# Designing a nanobody against an HMG box protein

The target is an HMG box domain-containing protein from Diversispora, possibly just one domain of it.

Target sequence: MDLQTRANNLLINLNIHPPPNIENVINSKNFKKSSRRHGNYTGFKLLRFNVANKSKLLGENNPFIISKISNFLWENSTKREKSEYIDLAKRIKALLRNKKMTIP

Starting nanobody, numbered sequentially along the chain: QVQLQESGGGLVQAGGSLRLSCAGSGRTLSSIYTAWFRQAPGKEREFVSSIFVRTGSTVYRDSVKGRFTIARDNAANAVYLQMNSLKPEDTAVYYCAASVRGGIGSYWGQGTQVTVSS

Structure prediction before any mutation:
């Protein structure tokens, strides 16, 4: 199956709006690894994180495909949809600045 | 619930044209991602073209660029695929698909046969 078909199979099967709730993000294994490397989160980075997680559930792990899909979905999101991710990013940034993350 | 219905398939000679239509019931297609896929006998299903109806953003498989056009049907709850300069290798069952709002998954139509004779 070629890359165009794999990418568009993901697009047809993904719904990444609204963003995940903040607890699901901050408690995930992949998020904790990512937070050590980057430090700052944007709305787009959180959308990409959600795309990556859902793509893995659908059996797609290729980072090139995940990045291409994320760019497309961001470009095709409404102002309100983007603002929900931007707001989530701001809330996560505030939590990380003020507190040590707790692992349950 | 969304149900999708393809129409417009048939038999055509090479170099000819066909126009496929994908009509949705229940929910409007104008707010979701809609795509055409095709499958020839003994082959894997392959992507053909897609549209994000709200923004009009389109994507085409490289082999159909310049020959196929996806767009919103003048009827509000439909998209179409205009297929020009058809080749025998375009022979397949063509499926319309749309993304599920609020979850993971997609809706698919039953398919429409396109046969291009030389």
């Amino acid at each position: 199956m070629d890359l165009q078909t794999r990418a568009n199979n993901l697009l047809i099967n993904l719904n990444i709006h609204p963003p995940p709730n903040i607890e699901n993000v901050i408690n995930s294994k992949n998020f904790k690894k990512s937070s050590r490397r980057h430090g700052n989160y944007t709305g787009f980075k959180l959308l990409r994180f959600n795309v990556a997680n859902k793509s893995k559930l659908l059996g797609e792990n290729n980072p090139f495909i995940i990045s291409k899909i994320s760019n497309f979905l961001w470009e095709n999101s409404t102002k309100r949809e983007k603002s929900e991710y931007i707001d989530l990013a701001k809330r996560i940034k505030a939590l990380l600045r003020n507190k040590k993350m707790t692992i349950p | 619930q969304v149900q999708l219905q393809e129409s417009g398939g048939g038999l055509v000679q090479a170099g000819g044209s066909l126009r496929l239509s994908c009509a949705g019931s229940g929910r409007t297609l104008s707010s979701i991602y809609t795509a055409w896929f095709r499958q020839a006998p003994g082959k894997e299903r392959e992507f053909v073209s897609s549209i994000f109806v709200r923004t009009g953003s389109t994507v085409y498989r490289d082999s159909v660029k310049g020959r196929f056009t996806i767009a919103r049907d003048n009827a509000a709850n439909a998209v179409y695929l205009q297929m020009n300069s058809l080749k025998p290798e375009d022979t397949a069952v063509y499926y319309c698909a749309a993304s599920v709002r609020g979850g993971i998954g997609s809706y698919w139509g039953q398919g429409t046969q396109v046969t291009v004779s030389s």

Every structure here is computed, and every change in binding is a model's prediction rather than a measurement.

## CDR3 beside the target's Asn15

The nanobody's Arg101 only grazes the target's Asn15. Could Arg101→Leu cost the binder some of its grip? No, the predicted grip stays about as before. The leucine finds no steady partner, so one marginal side chain seems to have replaced another. The starting design remains the reference, the best so far, on which each trial builds.

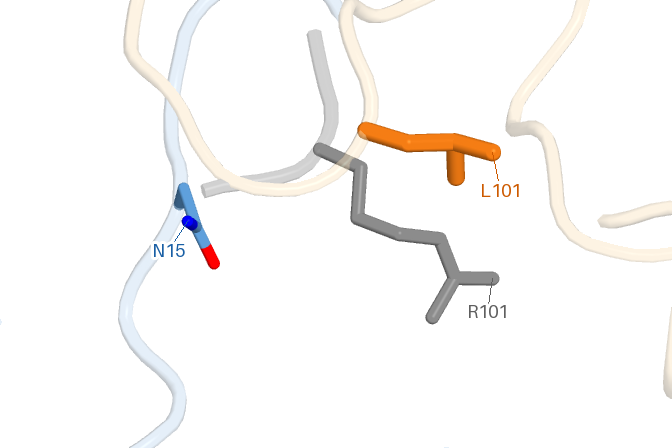
Arg101→Leu beside the target's Asn15, with the old side chain in gray, the new one in orange and target residues in blue. These views use one predicted model apiece and draw its polar contacts as dashes; some don't hold up in repeat predictions, and the text doesn't count them.

Binder Gly103 makes a backbone-to-backbone hydrogen bond with the target's Asn15. Does binding drop with Gly103→Val? No, it holds roughly steady in the model. Valine merely brushes Asn15, and the binder's backbone bonds to target Asn13 also go. The contacts don't explain why these losses cost so little.

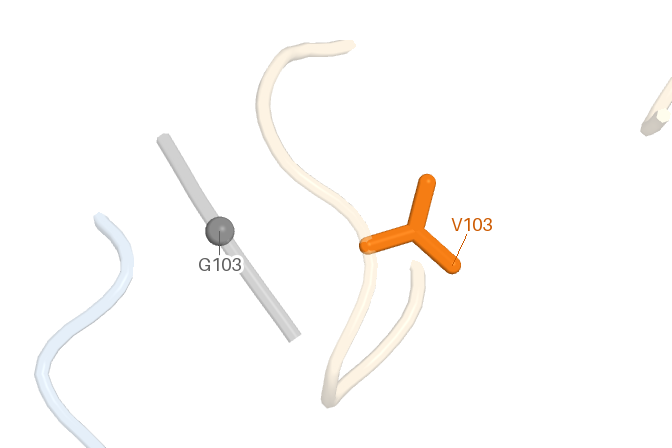
Gly103→Val, with no target residue close enough to draw.

Is Gly103→Asn, a polar replacement for the same glycine, worse than the reference? No, predicted binding is about equal. The backbone bond again fades to a light touch on the target's Asn15, suggesting that it is dispensable here. None of these substitutions is kept.

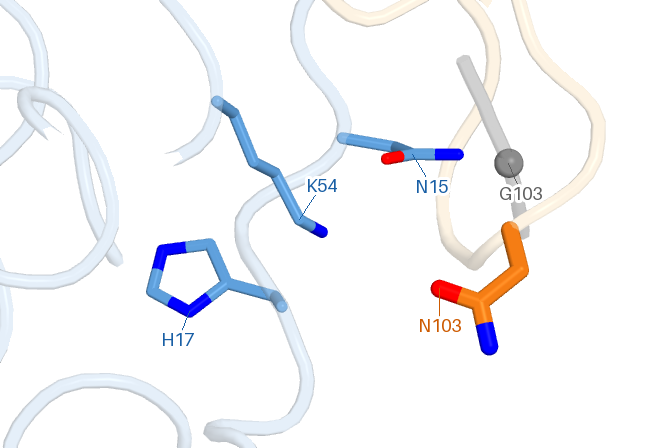
Gly103→Asn with the target's Asn15, His17 and Lys54.

## The patch around the target's Leu11, Ile12 and Phe72

In the binder's CDR1, Tyr33 hydrogen-bonds to the target's Asn8 and rests against its Leu11, Ile12 and Phe72. Could Tyr33→Leu loosen the grip? No, the predicted grip tightens, and this variant becomes the reference. Leucine keeps only Leu11 and Ile12, while the binder's Phe37 now reaches Ile12 too. A compact, nonpolar side chain probably fits this greasy helix face better than a large ring does, even at the price of a hydrogen bond.

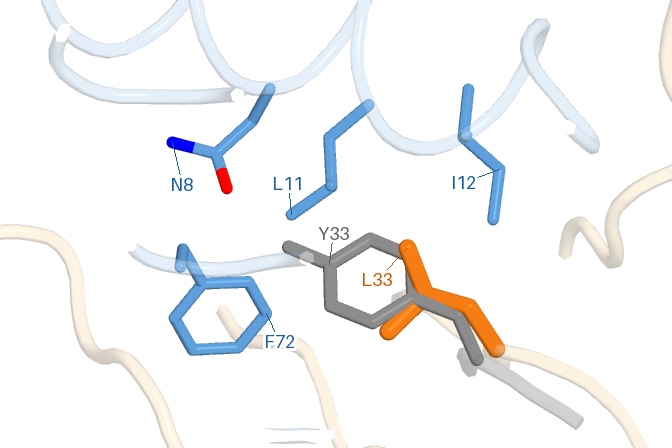
Tyr33→Leu with the target's Asn8, Leu11, Ile12 and Phe72.

Binder Arg101 still skims the target's Asn15, while binder Ile104 lies against the target's Lys54, Leu57 and Leu58. Does binding drop with Arg101→Leu and Ile104→Pro together? No, it is predicted to climb, and both carry forward into the new reference.

Leu101 now nestles against the target's Leu11, Phe72, Leu73 and Asn76, and Pro104 sits on its Asn15. Binder Ser99 gains a hydrogen bond to the backbone of target Ile12. Proline restricts a backbone, so it may shape CDR3 to deliver the leucine into this mostly hydrophobic patch. But Leu33 is also new since the first trial, and may have made room.

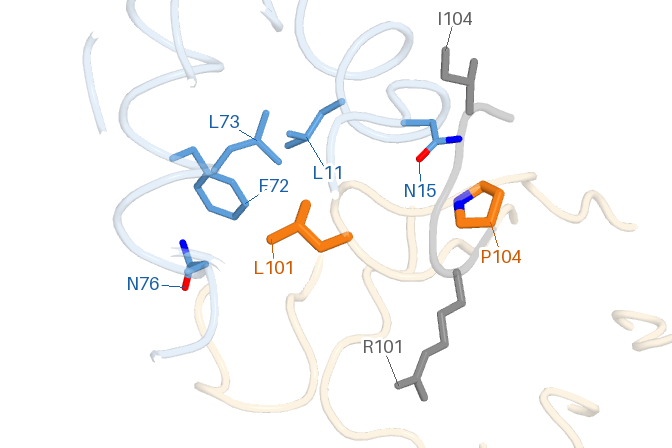
Arg101→Leu and Ile104→Pro with the target's Leu11, Asn15, Phe72, Leu73 and Asn76.

## The CDR3 turn and its neighbors

Binder Gly103 now lightly touches the target's Leu14 and Asn15. Is Gly103→Val worse than this reference? Yes, predicted binding is weaker. Valine only brushes Asn15, while Leu101 loses the target's Phe72 and Leu73. Glycine allows bends that other residues resist, which may matter now that the loop has a leucine to hold in place.

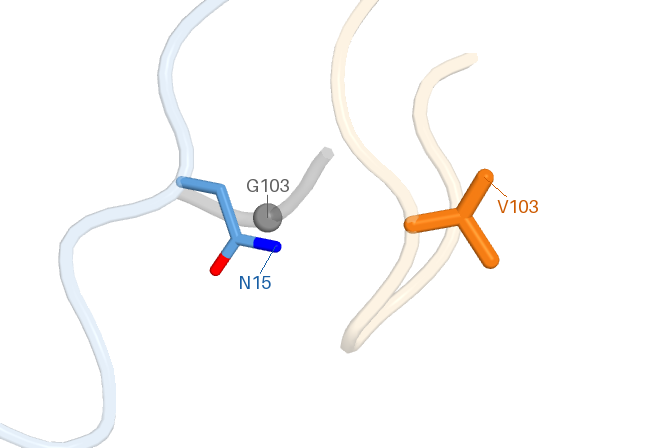
Gly103→Val beside the target's Asn15.

Binder Ser57, in CDR2, grazes the target's Phe72, and binder Gly102 forms backbone bonds with the target's Ile16 and His17. Could Ser57→Ala plus Gly102→Thr cost some grip? Yes, the modelled grip loosens. Ala57 stays peripheral, Thr102 lacks those backbone bonds, and Leu101 leaves the target's Phe72, Leu73 and Asn76. The threonine is the likelier cause, though the pairing cannot prove it.

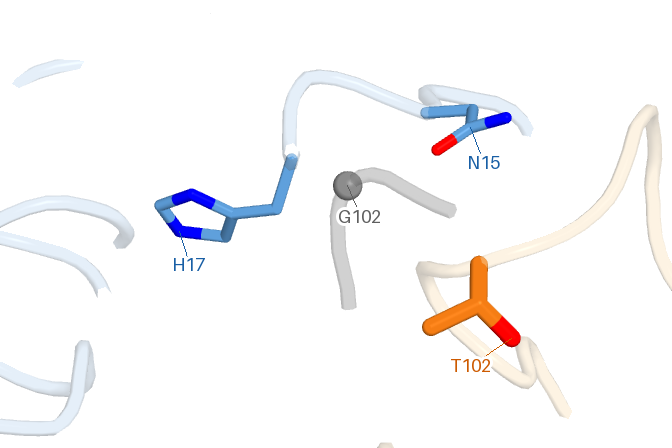
Gly102→Thr with the target's Asn15 and His17.

Binder Leu101 lies against the target's Leu11, Phe72, Leu73 and Asn76. Does binding drop with the reversal Leu101→Arg? Yes, it drops in the model. Arginine finds no stable contact, and Gly102 loses its backbone bonds to the target. With Leu33 and Pro104 in place, then, the leucine itself contributes, probably because this oily patch offers a charged side chain little.

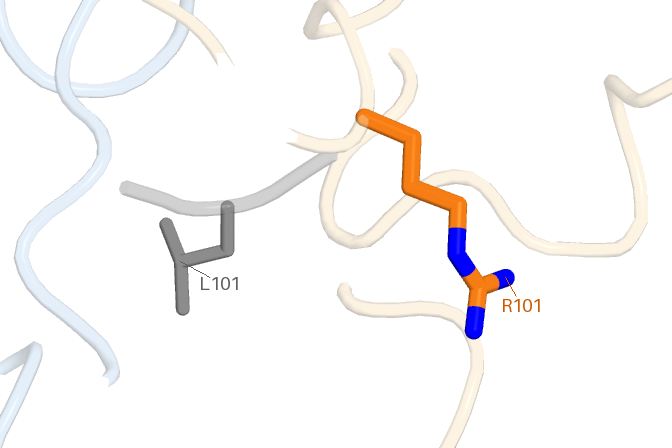
Leu101→Arg, with no target residue near enough to appear.

Is Gly103→Arg, which replaces the glycine beside the target's Leu14 and Asn15, worse than the reference? Yes, it is predicted to be worse. Arginine hardly touches Asn15, and Leu101 slips off target Phe72. Since a long charged residue and a short nonpolar one both disturb this loop, losing glycine looks like the shared problem.

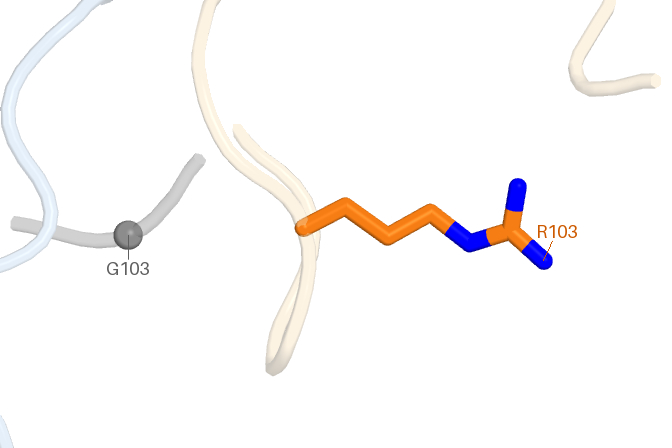
Gly103→Arg, with no target residue within drawing range.

## CDR1 and CDR3 around the target's Ile12

Binder Ile32 has no steady target contact, while binder Ser106 leans on the target's Ile12 and hydrogen-bonds to its Asn13. Could Ile32→Tyr with Ser106→Ala weaken the grip? No, the predicted grip is much the same, and the reference stands. Tyr32 finds no partner either, and Ala106 keeps Ile12 but gives up the bond. Neither original side chain appears essential.

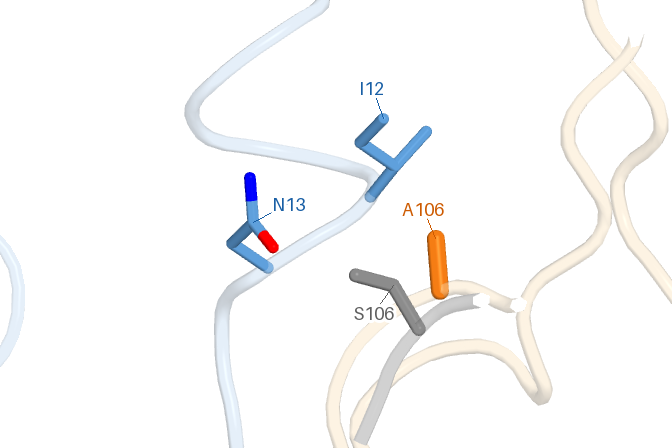
Ser106→Ala with the target's Ile12 and Asn13.

Binder Leu33 covers the target's Leu11 and Ile12, and binder Gly102 bonds to the backbone of its Ile16 and His17. Does binding drop with Leu33→Tyr and Gly102→Thr? Yes, predicted binding falls sharply. Tyrosine regains the target's Asn8 and Phe72 as Leu101 loses Phe72, so the two may compete for space. Thr102 trades the backbone bonds for contact with target His17 and Glu81. Either substitution, or both, could be responsible.

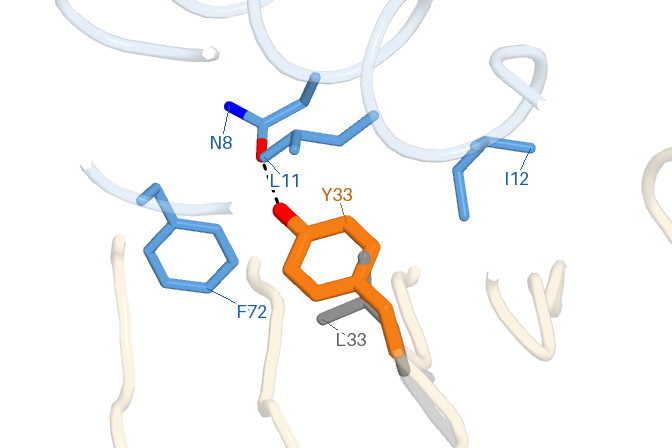
Leu33→Tyr with the target's Asn8, Leu11, Ile12 and Phe72.

Binder Gly103 skims the target's Leu14 and Asn15, and binder Ser106 meets its Ile12 and Asn13. Is Gly103→Val with Ser106→Ala worse than the reference? Yes, the model rates it worse. Ala106 holds Ile12 and bonds to Asn13 through its backbone, but Val103 barely reaches Asn15, and Leu101 loses most of its partners. This resembles the effect of valine alone.

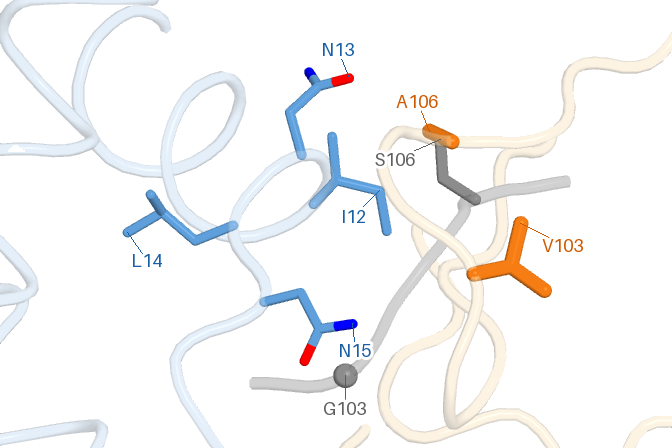
Gly103→Val and Ser106→Ala with the target's Ile12, Asn13, Leu14 and Asn15.

Could Ser106→Ala alone, removing the binder hydroxyl beside the target's Asn13, cost some grip? No, the computed grip is about unchanged, and the reference stays. Alanine still contacts target Ile12, and the lost hydrogen bond seems to matter little. That points to valine as the cause of the previous drop.

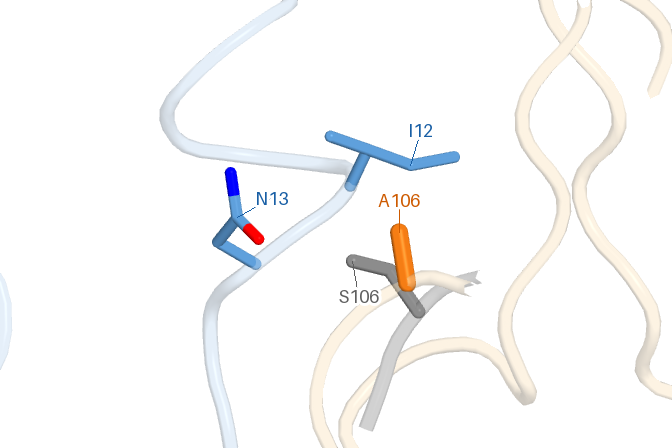
Ser106→Ala beside the target's Ile12 and Asn13.

Binder Ser99 both touches the target's Ile12 and hydrogen-bonds to its backbone. Does binding drop with Ser99→Leu? Yes, it is predicted to drop. Leucine only grazes the target's Leu11, Ile12 and Phe72, and the whole nanobody shifts, pulling its Phe37 off target Asn8 and Asn9. Despite the hydrophobic surroundings, this spot probably lacks room for a bulky side chain.

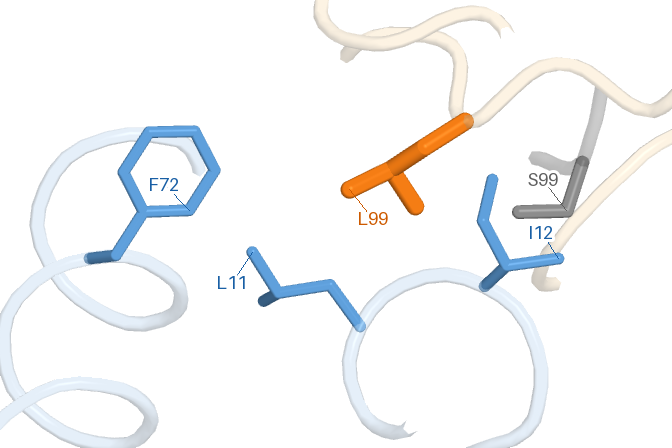
Ser99→Leu with the target's Leu11, Ile12 and Phe72.

Binder Ala97 just reaches the target's Ile12. Is Ala97→Gln worse than the reference? No, predicted binding is comparable, so the reference is retained. Glutamine presses on Ile12, as do the binder's Phe37 and Trp108, but Leu33 loses it. The gains and losses may simply cancel.

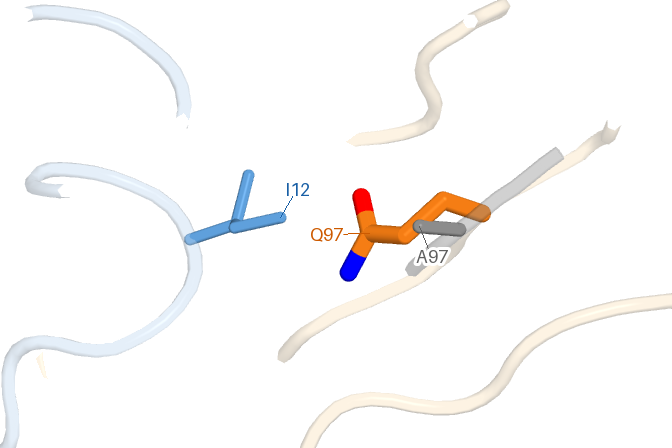
Ala97→Gln beside the target's Ile12.

Binder Leu33 rests on the target's Leu11 and Ile12. Could Leu33→Pro cost some grip? Yes, the predicted grip loosens greatly. Proline scarcely touches Ile12, and the framework's Phe37 and Phe47 lose target Asn8 and Gln4, respectively. Proline is probably too short to cover the patch and, lacking a backbone NH, may also distort the nanobody's strand.

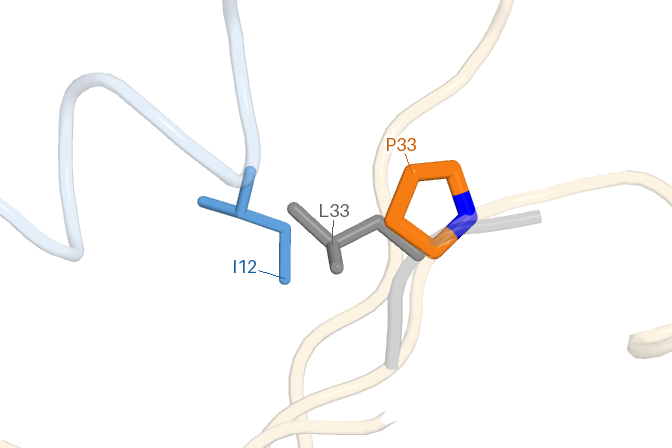
Leu33→Pro beside the target's Ile12.

Binder Thr34 has no lasting target contact, and binder Gly103 brushes the target's Leu14 and Asn15. Does binding drop with Thr34→Val and Gly103→Val? Yes, it drops in the prediction. Val34 also stays clear of the target. Val103 gains a backbone bond to Asn15, yet Leu101 again loses target Phe72 and Leu73, so Val103 alone could account for the result.

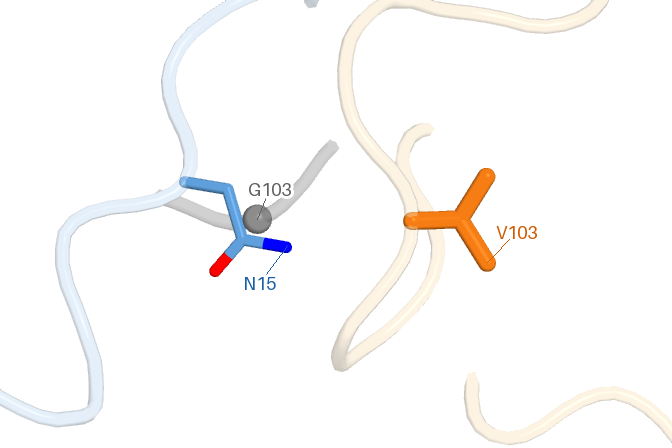
Gly103→Val next to the target's Asn15.

## What this target wants

The best design overall carries Tyr33→Leu, Arg101→Leu and Ile104→Pro. It is predicted to bind better than the starting nanobody, with moderate confidence in the modelled interface.

Final sequence: QVQLQESGGGLVQAGGSLRLSCAGSGRTLSSILTAWFRQAPGKEREFVSSIFVRTGSTVYRDSVKGRFTIARDNAANAVYLQMNSLKPEDTAVYYCAASVLGGPGSYWGQGTQVTVSS

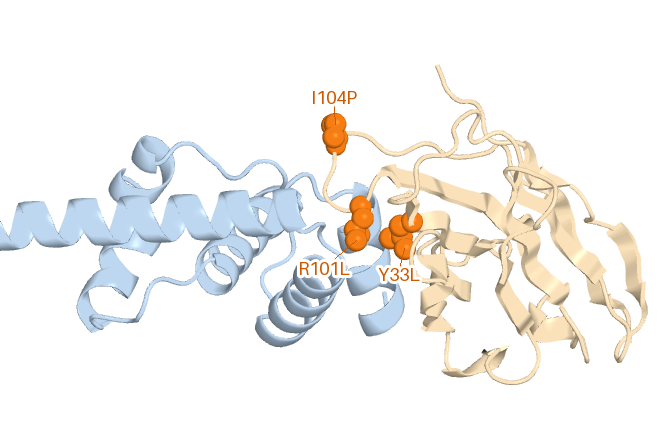
The final complex, with the target in pale blue, the binder in pale orange and the side chains that differ from the start as orange spheres.

The predictions favor medium-sized nonpolar side chains on the target's hydrophobic patch: binder Leu33 against Leu11 and Ile12, and binder Leu101 against Leu11, Phe72 and Leu73. Leu101 helps in the company of Leu33 and Pro104, though the proline's own share is never isolated.

They also favor small residues around that leucine: Ser99 bonding to the target's Ile12, Gly103 in the turn and, less certainly, Gly102 pairing with the target's Ile16 and His17. Binder positions 32, 97 and 106 tolerate the substitutions tried.

The rest of the modelled interface goes untested. The binder's Phe37 and Phe47 lie along the target's first helix, its Arg61 forms a salt bridge with target Asp2, and its Phe52 and Arg54 meet target Asn76.

In this design, the predictions argue against tyrosine or proline at binder position 33, bulk at 99, arginine at 101 and replacing either glycine of the turn. An added hydrogen bond or salt bridge does not appear to make up for unseating Leu101.